# Mutating a minibinder against a Pseudomonas isomerase

Our target is 5-carboxymethyl-2-hydroxymuconate isomerase from Pseudomonas.

Target sequence: MPHLNLEYSDNLADLNVDLLLMRLNHTLVGSGQFADELDIKSRAQAFAHYRVGTAPLERAFAHVRLAILSGRSAQVKKQLSASLLEVLSEVIAAREGLDIQLCVEVQDIDREPYAKLHLAAGER

Starting binder sequence: MSERERRRIAREIYYEFIEELMRADESEYERLKRRFARELARELYGRDDFETILELLDAMSERTIVINADAVIDYVFERRSQ

Backbone model:
Amino acid sequence: MPHLNLEYSDNLADLNVDLLLMRLNHTLVGSGQFADELDIKSRAQAFAHYRVGTAPLERAFAHVRLAILSGRSAQVKKQLSASLLEVLSEVIAAREGLDIQLCVEVQDIDREPYAKLHLAAGER
Amino acid sequence: MSERERRRIAREIYYEFIEELMRADESEYERLKRRFARELARELYGRDDFETILELLDAMSERTIVINADAVIDYVFERRSQ
């Protein structure tokens, strides 16, 4: 049920996206909030067309949205967003001449209408 | 060196190991785990600690090691601090 979306400006050209998604998933496992690591699904998209603010300066962003089933406290969600933000800050380093904004938000999935079907591979 | 900084370095070494695992086949797991133990010993402890760290990792399941970064790092740090 956890769904994580990473969106970023493609001027972050050196970003090891596959490892970053793995590190974000590991952070969710370490939180203790999700019983089955297999439920965590993350994905990323680079945007070739973006704009940060109005000044004609080079700027970048990376934004994580985590969607989880409703019912967790504000404290838990704050801990999740802080932990995910730390991972972003560890992977995306400050660069001279580039303003980078790293953002994380946590959203509730409406629990009752959520539907899932697992088509199991059968071995492993 | 502070505990916080030591944990940051351990995490970096762990993710180098994970990145290599993502590219490797299953037969490489034991070799890469041994390399991970050696890097931890070299960067955070001392050469004499390689065997101890490897024994700690051998006591953990492969599943736990590859899916739970915090569990691995906490386990190594807790046992080494005793």

Every structure and binding effect here is computed, not measured.

## Helix 1 and the loop at position 68

Our first variant changes the binder's E to D at position 16, I to L at position 18 and N to F at position 68, and it is predicted to bind more loosely. In the starting design, our incumbent, I18 on helix 1 rests against target H26, the loop residue N68 meets target V29, and E16 has no lasting contact. The variant cannot be placed reliably on the target, so we cannot say which mutation hurts.

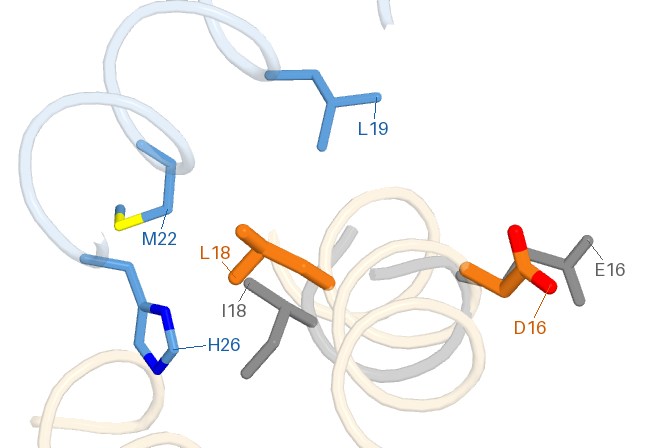
I to L at position 18 and E to D at position 16, with old side chains gray, new ones orange, and target L19, M22 and H26 blue. Dashes in these pictures mark polar contacts in a single prediction; only those that persist from model to model count as bonds in the text.

E to Y at position 19, with N to F at position 68, is expected to weaken binding. The incumbent's E19, on helix 1, hydrogen-bonds to target N16 and lies against target L19. Two polar side chains become bulky rings, but without a dependable model of the complex, either could be responsible.

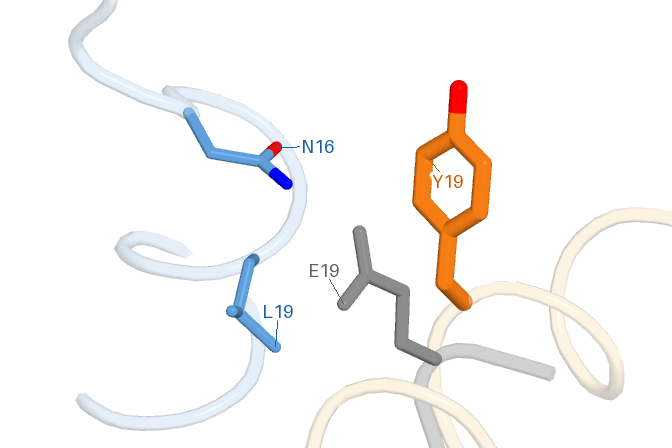
E to Y at position 19, with target N16 and L19.

Now, when it comes to M to N at position 22, E to R at position 43 and A to G at position 69, predicted binding gets worse. Binder M22 sits against target D18 and M22, A69 on helix 5 grazes target H26, and E43 on helix 2 has no regular partner. Losing methionine's nonpolar surface may matter, though the new arrangement is uncertain.

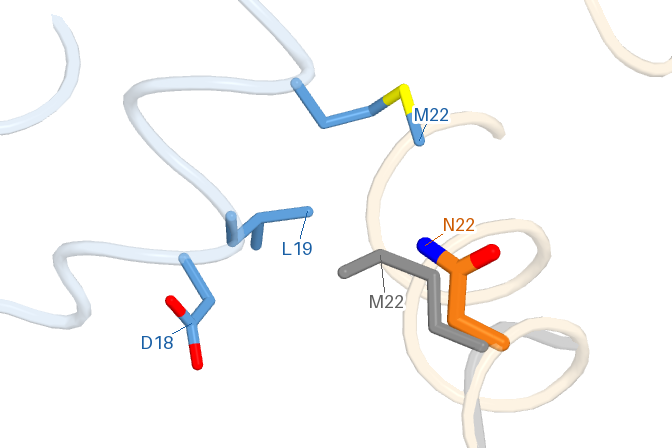
M to N at position 22, overlaid on the earlier pose, with target D18, L19 and M22.

Here we have Y to D at position 15, E to K at position 19 and D to H at position 70, a variant predicted to underperform the incumbent. Binder Y15, on helix 1, leans on target R23 and H26 and hydrogen-bonds to that histidine, while D70 only brushes target G30. Aspartate probably cannot cover the ring's surface, but the charge also reverses at position 19, and the new contacts are unresolved.

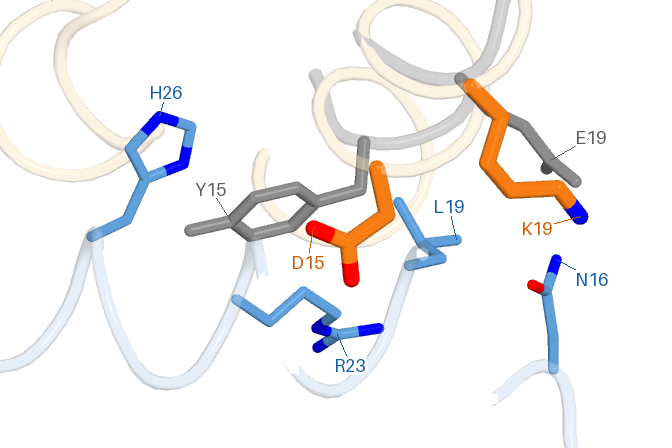
Y to D at position 15 and E to K at position 19, overlaid on the earlier pose, with target N16, L19, R23 and H26.

## Helix 4 and the surroundings of target H26

Changing Y to D at position 15, I to K at position 67 and N to H at position 68 makes the binder bind worse in the prediction. Its I67, on helix 4, originally lies against target E37. A lysine could in principle pair with that acid, but no reliable complex emerges to show it, and two other contact residues change alongside it.

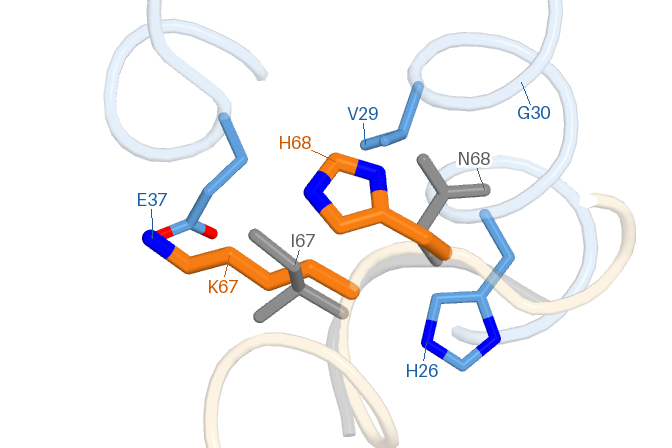
I to K at position 67 and N to H at position 68, overlaid on the earlier pose, with target H26, V29, G30 and E37.

As for Y to H at position 15, R to K at position 63 and V to Q at position 66, modelled binding is looser. On the incumbent's helix 4, R63 forms a salt bridge with target E37, and V66 makes a backbone hydrogen bond to target H26. Position 15 keeps a ring and position 63 its charge, yet the variant finds no convincing placement.

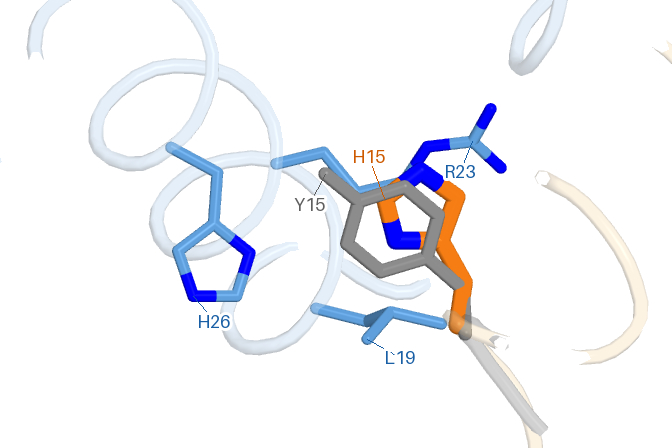
Y to H at position 15, overlaid on the earlier pose, with target L19, R23 and H26.

E to R at position 39, with V to K at position 66, is expected to reduce binding. Binder E39, on helix 2, has no consistent target contact, and a backbone bond at position 66 need not depend on valine. The old contacts don't explain this loss, and the new ones are uncertain.

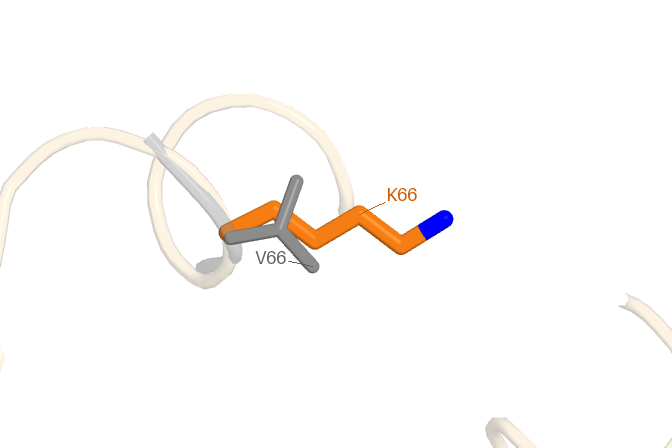
V to K at position 66, with no target residue close enough to draw.

Turning to R to Q at position 11, Y to F at position 15 and D to S at position 70, computed binding declines. Glutamine lacks the charge behind binder R11's salt bridge to target E90, and phenylalanine lacks tyrosine's hydrogen-bonding hydroxyl. Either might matter, but we have no trustworthy structure to check. The starting design is still the incumbent.

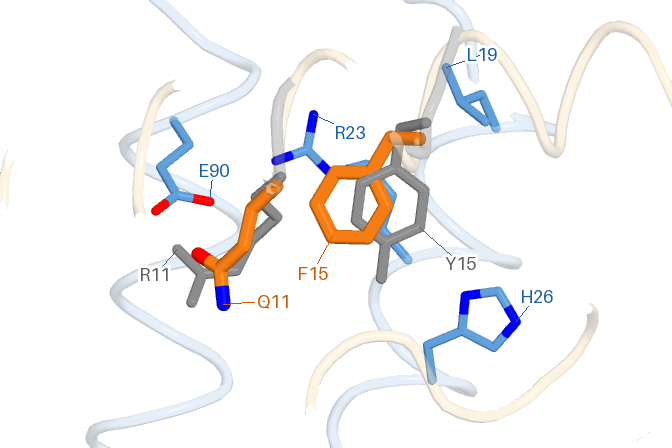
Y to F at position 15 and R to Q at position 11, overlaid on the earlier pose, with target L19, R23, H26 and E90.

Next is a variant carrying V to K at position 66, A to G at position 69 and Y to K at position 75, which is predicted to outperform the incumbent. Binder K66 keeps the backbone hydrogen bond to target H26, and now G69 and I67 make such bonds too. Perhaps removing alanine's methyl lets this stretch settle around the histidine, although no variant isolates that mutation.

Meanwhile, binder I18 shifts from target H26 to target M22, and binder M22 leaves target D18. Position 75, on helix 5, has no stable contact before or after. All three mutations go forward in the new incumbent.

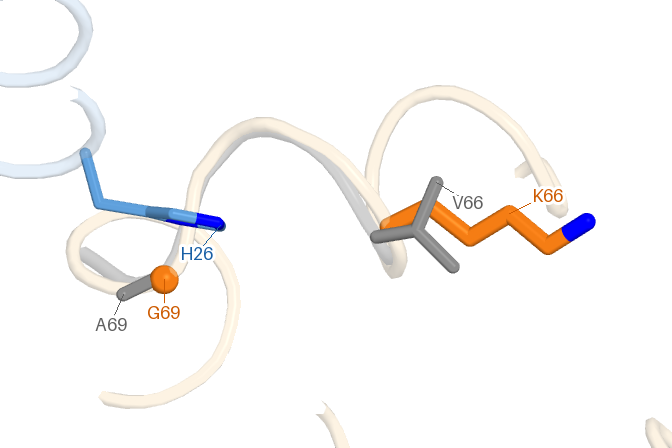
V to K at position 66 and A to G at position 69, with target H26.

## Helix 1 and the target's acidic residues

Changing R to T at position 8 and I to E at position 67 makes predicted binding far worse. Binder R8, on helix 1, just reaches target E90, while I67 lies against target E37. Glutamate would put one negative charge beside another, a plausible penalty, though the variant's placement is too uncertain to confirm it.

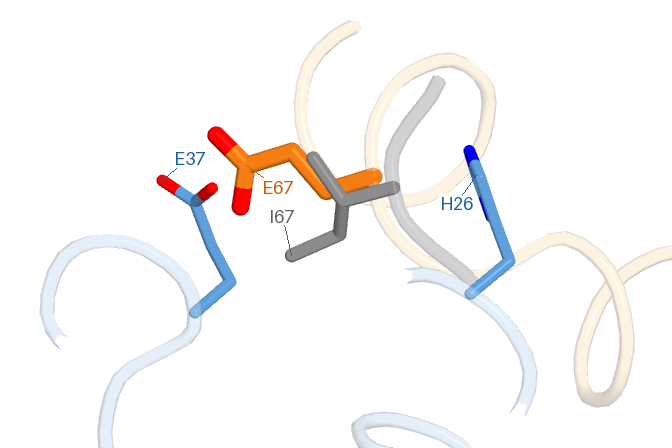
I to E at position 67, with target H26 and E37.

With R to W at position 8 and E to R at position 19, the binder is predicted to hold on more loosely. It gives up a positive charge near target E90 and replaces the hydrogen-bond partner of target N16 with a long, positive side chain. No clear binding arrangement emerges to separate these effects.

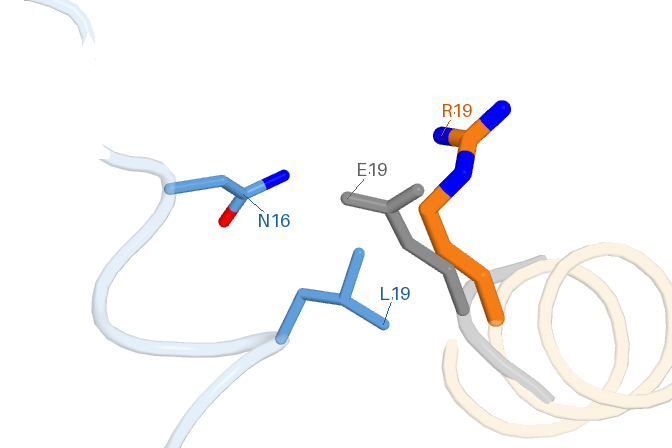
E to R at position 19, with target N16 and L19.

Y to F at position 14, with E to Y at position 19, is expected to improve binding greatly. On helix 1, F14 rests on target H26 as the tyrosine did. Binder Y19 loses glutamate's hydrogen bond but lies against both target N16 and L19, and a broad ring plausibly suits that leucine better than a charge does. Elsewhere, binder R8 now presses against target E90 and hydrogen-bonds to its backbone, and I18 regains target H26.

This becomes the incumbent. Remember that the same tyrosine lost when paired with F68 in the starting design, so a losing combination need not condemn each member.

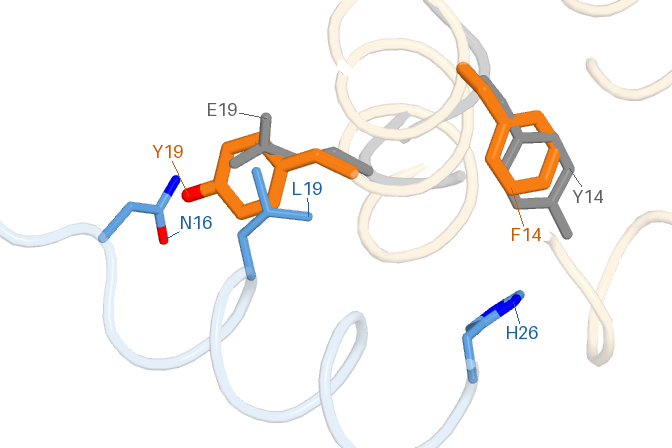
E to Y at position 19 and Y to F at position 14, with target N16, L19 and H26.

## Along the target helix from L19 to G30

When it comes to N to H at position 68 and D to Q at position 70, modelled binding gets much worse. Binder N68 sits against target V29, while D70 skims target T27 and G30. The new contacts cannot be assigned, but every variant replacing N68 has lost, which suggests this loop favors a small polar residue.

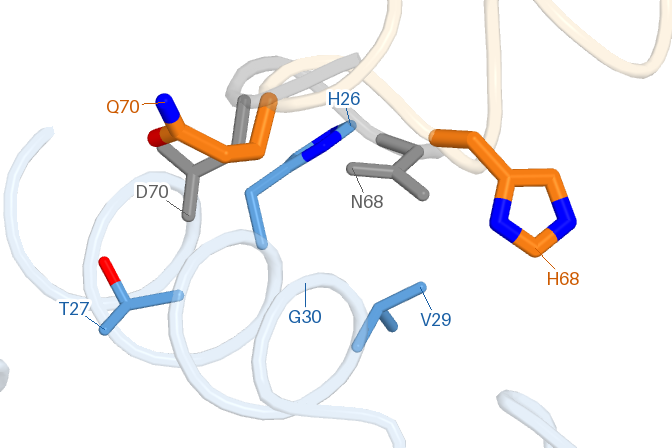
N to H at position 68 and D to Q at position 70, with target H26, T27, V29 and G30.

Consider Y to E at position 15 with I to E at position 67, a variant predicted to fall far short of the incumbent. Binder Y15 covers target R23 and H26, and I67 by now touches target V29 as well as E37. We get no dependable complex, but lost packing and repulsion from target E37 are reasonable suspects.

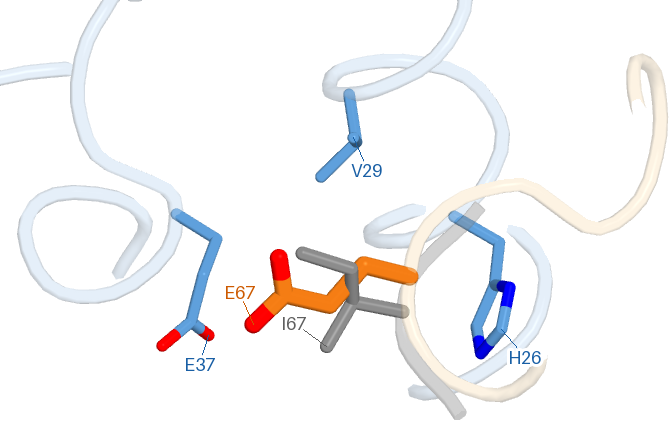
I to E at position 67, overlaid on the earlier pose, with target H26, V29 and E37.

Changing I to S at position 18, Y to L at position 19 and K to R at position 66 makes computed binding worse. The small S18 keeps target M22 but loses target H26. The binder's new leucine meets target L19 and M22 but no longer N16, and R66 merely grazes target H26, without the backbone bond.

Although binder Y15 gains target M22, R8 loses its hydrogen bond to target E90, and R11 loses a salt bridge to target E86. The cost may be spread across these lost contacts.

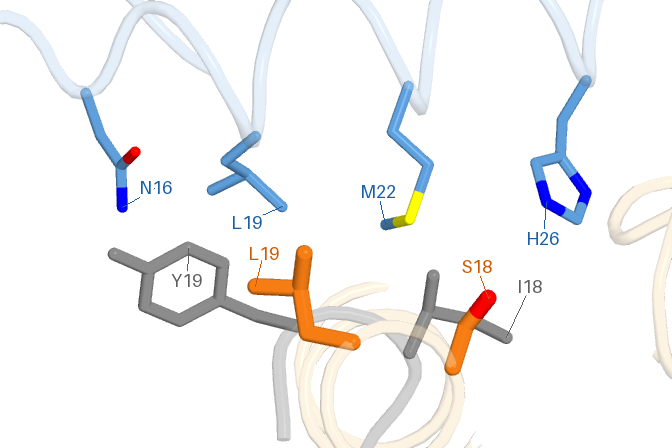
Y to L at position 19 and I to S at position 18, with target N16, L19, M22 and H26.

As for Y to V at position 15, I to Q at position 67 and N to V at position 68, predicted binding is far looser. The ring over target R23 and H26 disappears, a polar amide replaces isoleucine beside target E37, and a branched side chain enters the loop by target V29. Any of these could disturb the fit, and the resulting geometry is unclear.

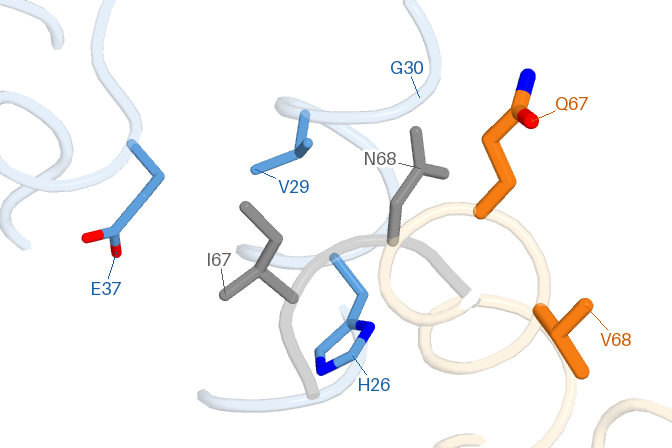
I to Q at position 67 and N to V at position 68, overlaid on the earlier pose, with target H26, V29, G30 and E37.

Together, I to L at position 18, D to E at position 70 and F to L at position 77 are expected to improve binding. Binder L18 keeps both target M22 and H26. E70 settles against target G30, which aspartate only brushed, presumably because glutamate reaches one carbon farther. Position 77, on helix 5, has no persistent contact either way.

Binder Y15 adds target M22 and Y19 adds target D18, while F14 leaves target H26 and R8 loses its hydrogen bond to target E90. We cannot credit any one mutation, and all three are kept.

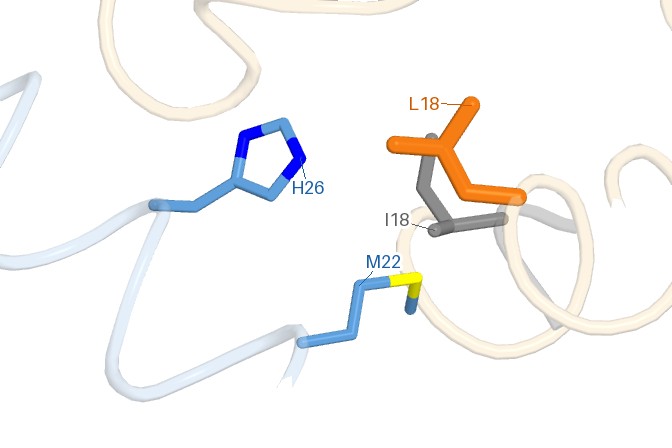
I to L at position 18, with target M22 and H26.

## The whole interface

That variant is the best overall, predicted to bind far better than the start. It carries F14, L18, Y19, K66, G69, E70, K75 and L77, and its interface is modelled with confidence.

Final binder sequence: MSERERRRIAREIFYEFLYELMRADESEYERLKRRFARELARELYGRDDFETILELLDAMSERTIKINGEAVIDKVLERRSQ

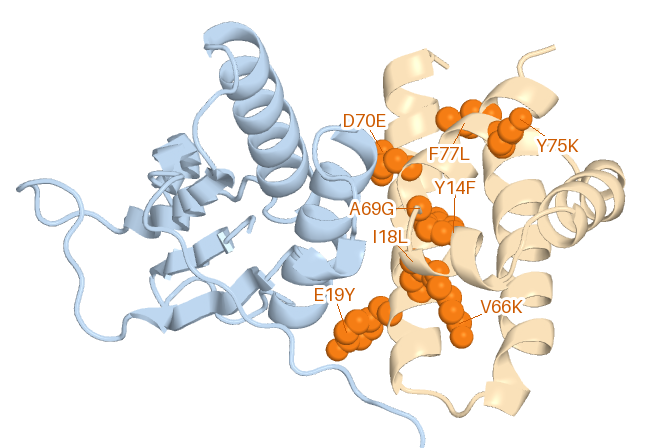
The final complex, with the target pale blue, the binder pale orange, and side chains that differ from the start as orange spheres.

So what does this target want? Because the mutations come in groups, each preference is an inference. On binder helix 1, the predictions favor broad packing surfaces: tyrosine at position 15 over target M22, R23 and H26, a nonpolar residue such as leucine at 18 against target M22 and H26, and tyrosine at 19 across target N16, D18 and L19. They also favor keeping both arginines, with R8 against target E90 and R11 bridging to target E86 and E90, despite the like charge of target R23 nearby.

From helix 4 into helix 5, they favor isoleucine at position 67 against target E37, asparagine at 68 on target V29, glycine at 69 with its backbone bond to target H26, and glutamate at 70 reaching target G30.

The predictions argue against an acid at position 67, where lysine and glutamine also appear only in losing variants. They likewise discourage replacing Y15, shrinking position 18 to serine, and putting a ring or valine at 68. Above all, they favor a binder that meets target H26 with both side-chain packing and backbone hydrogen bonding.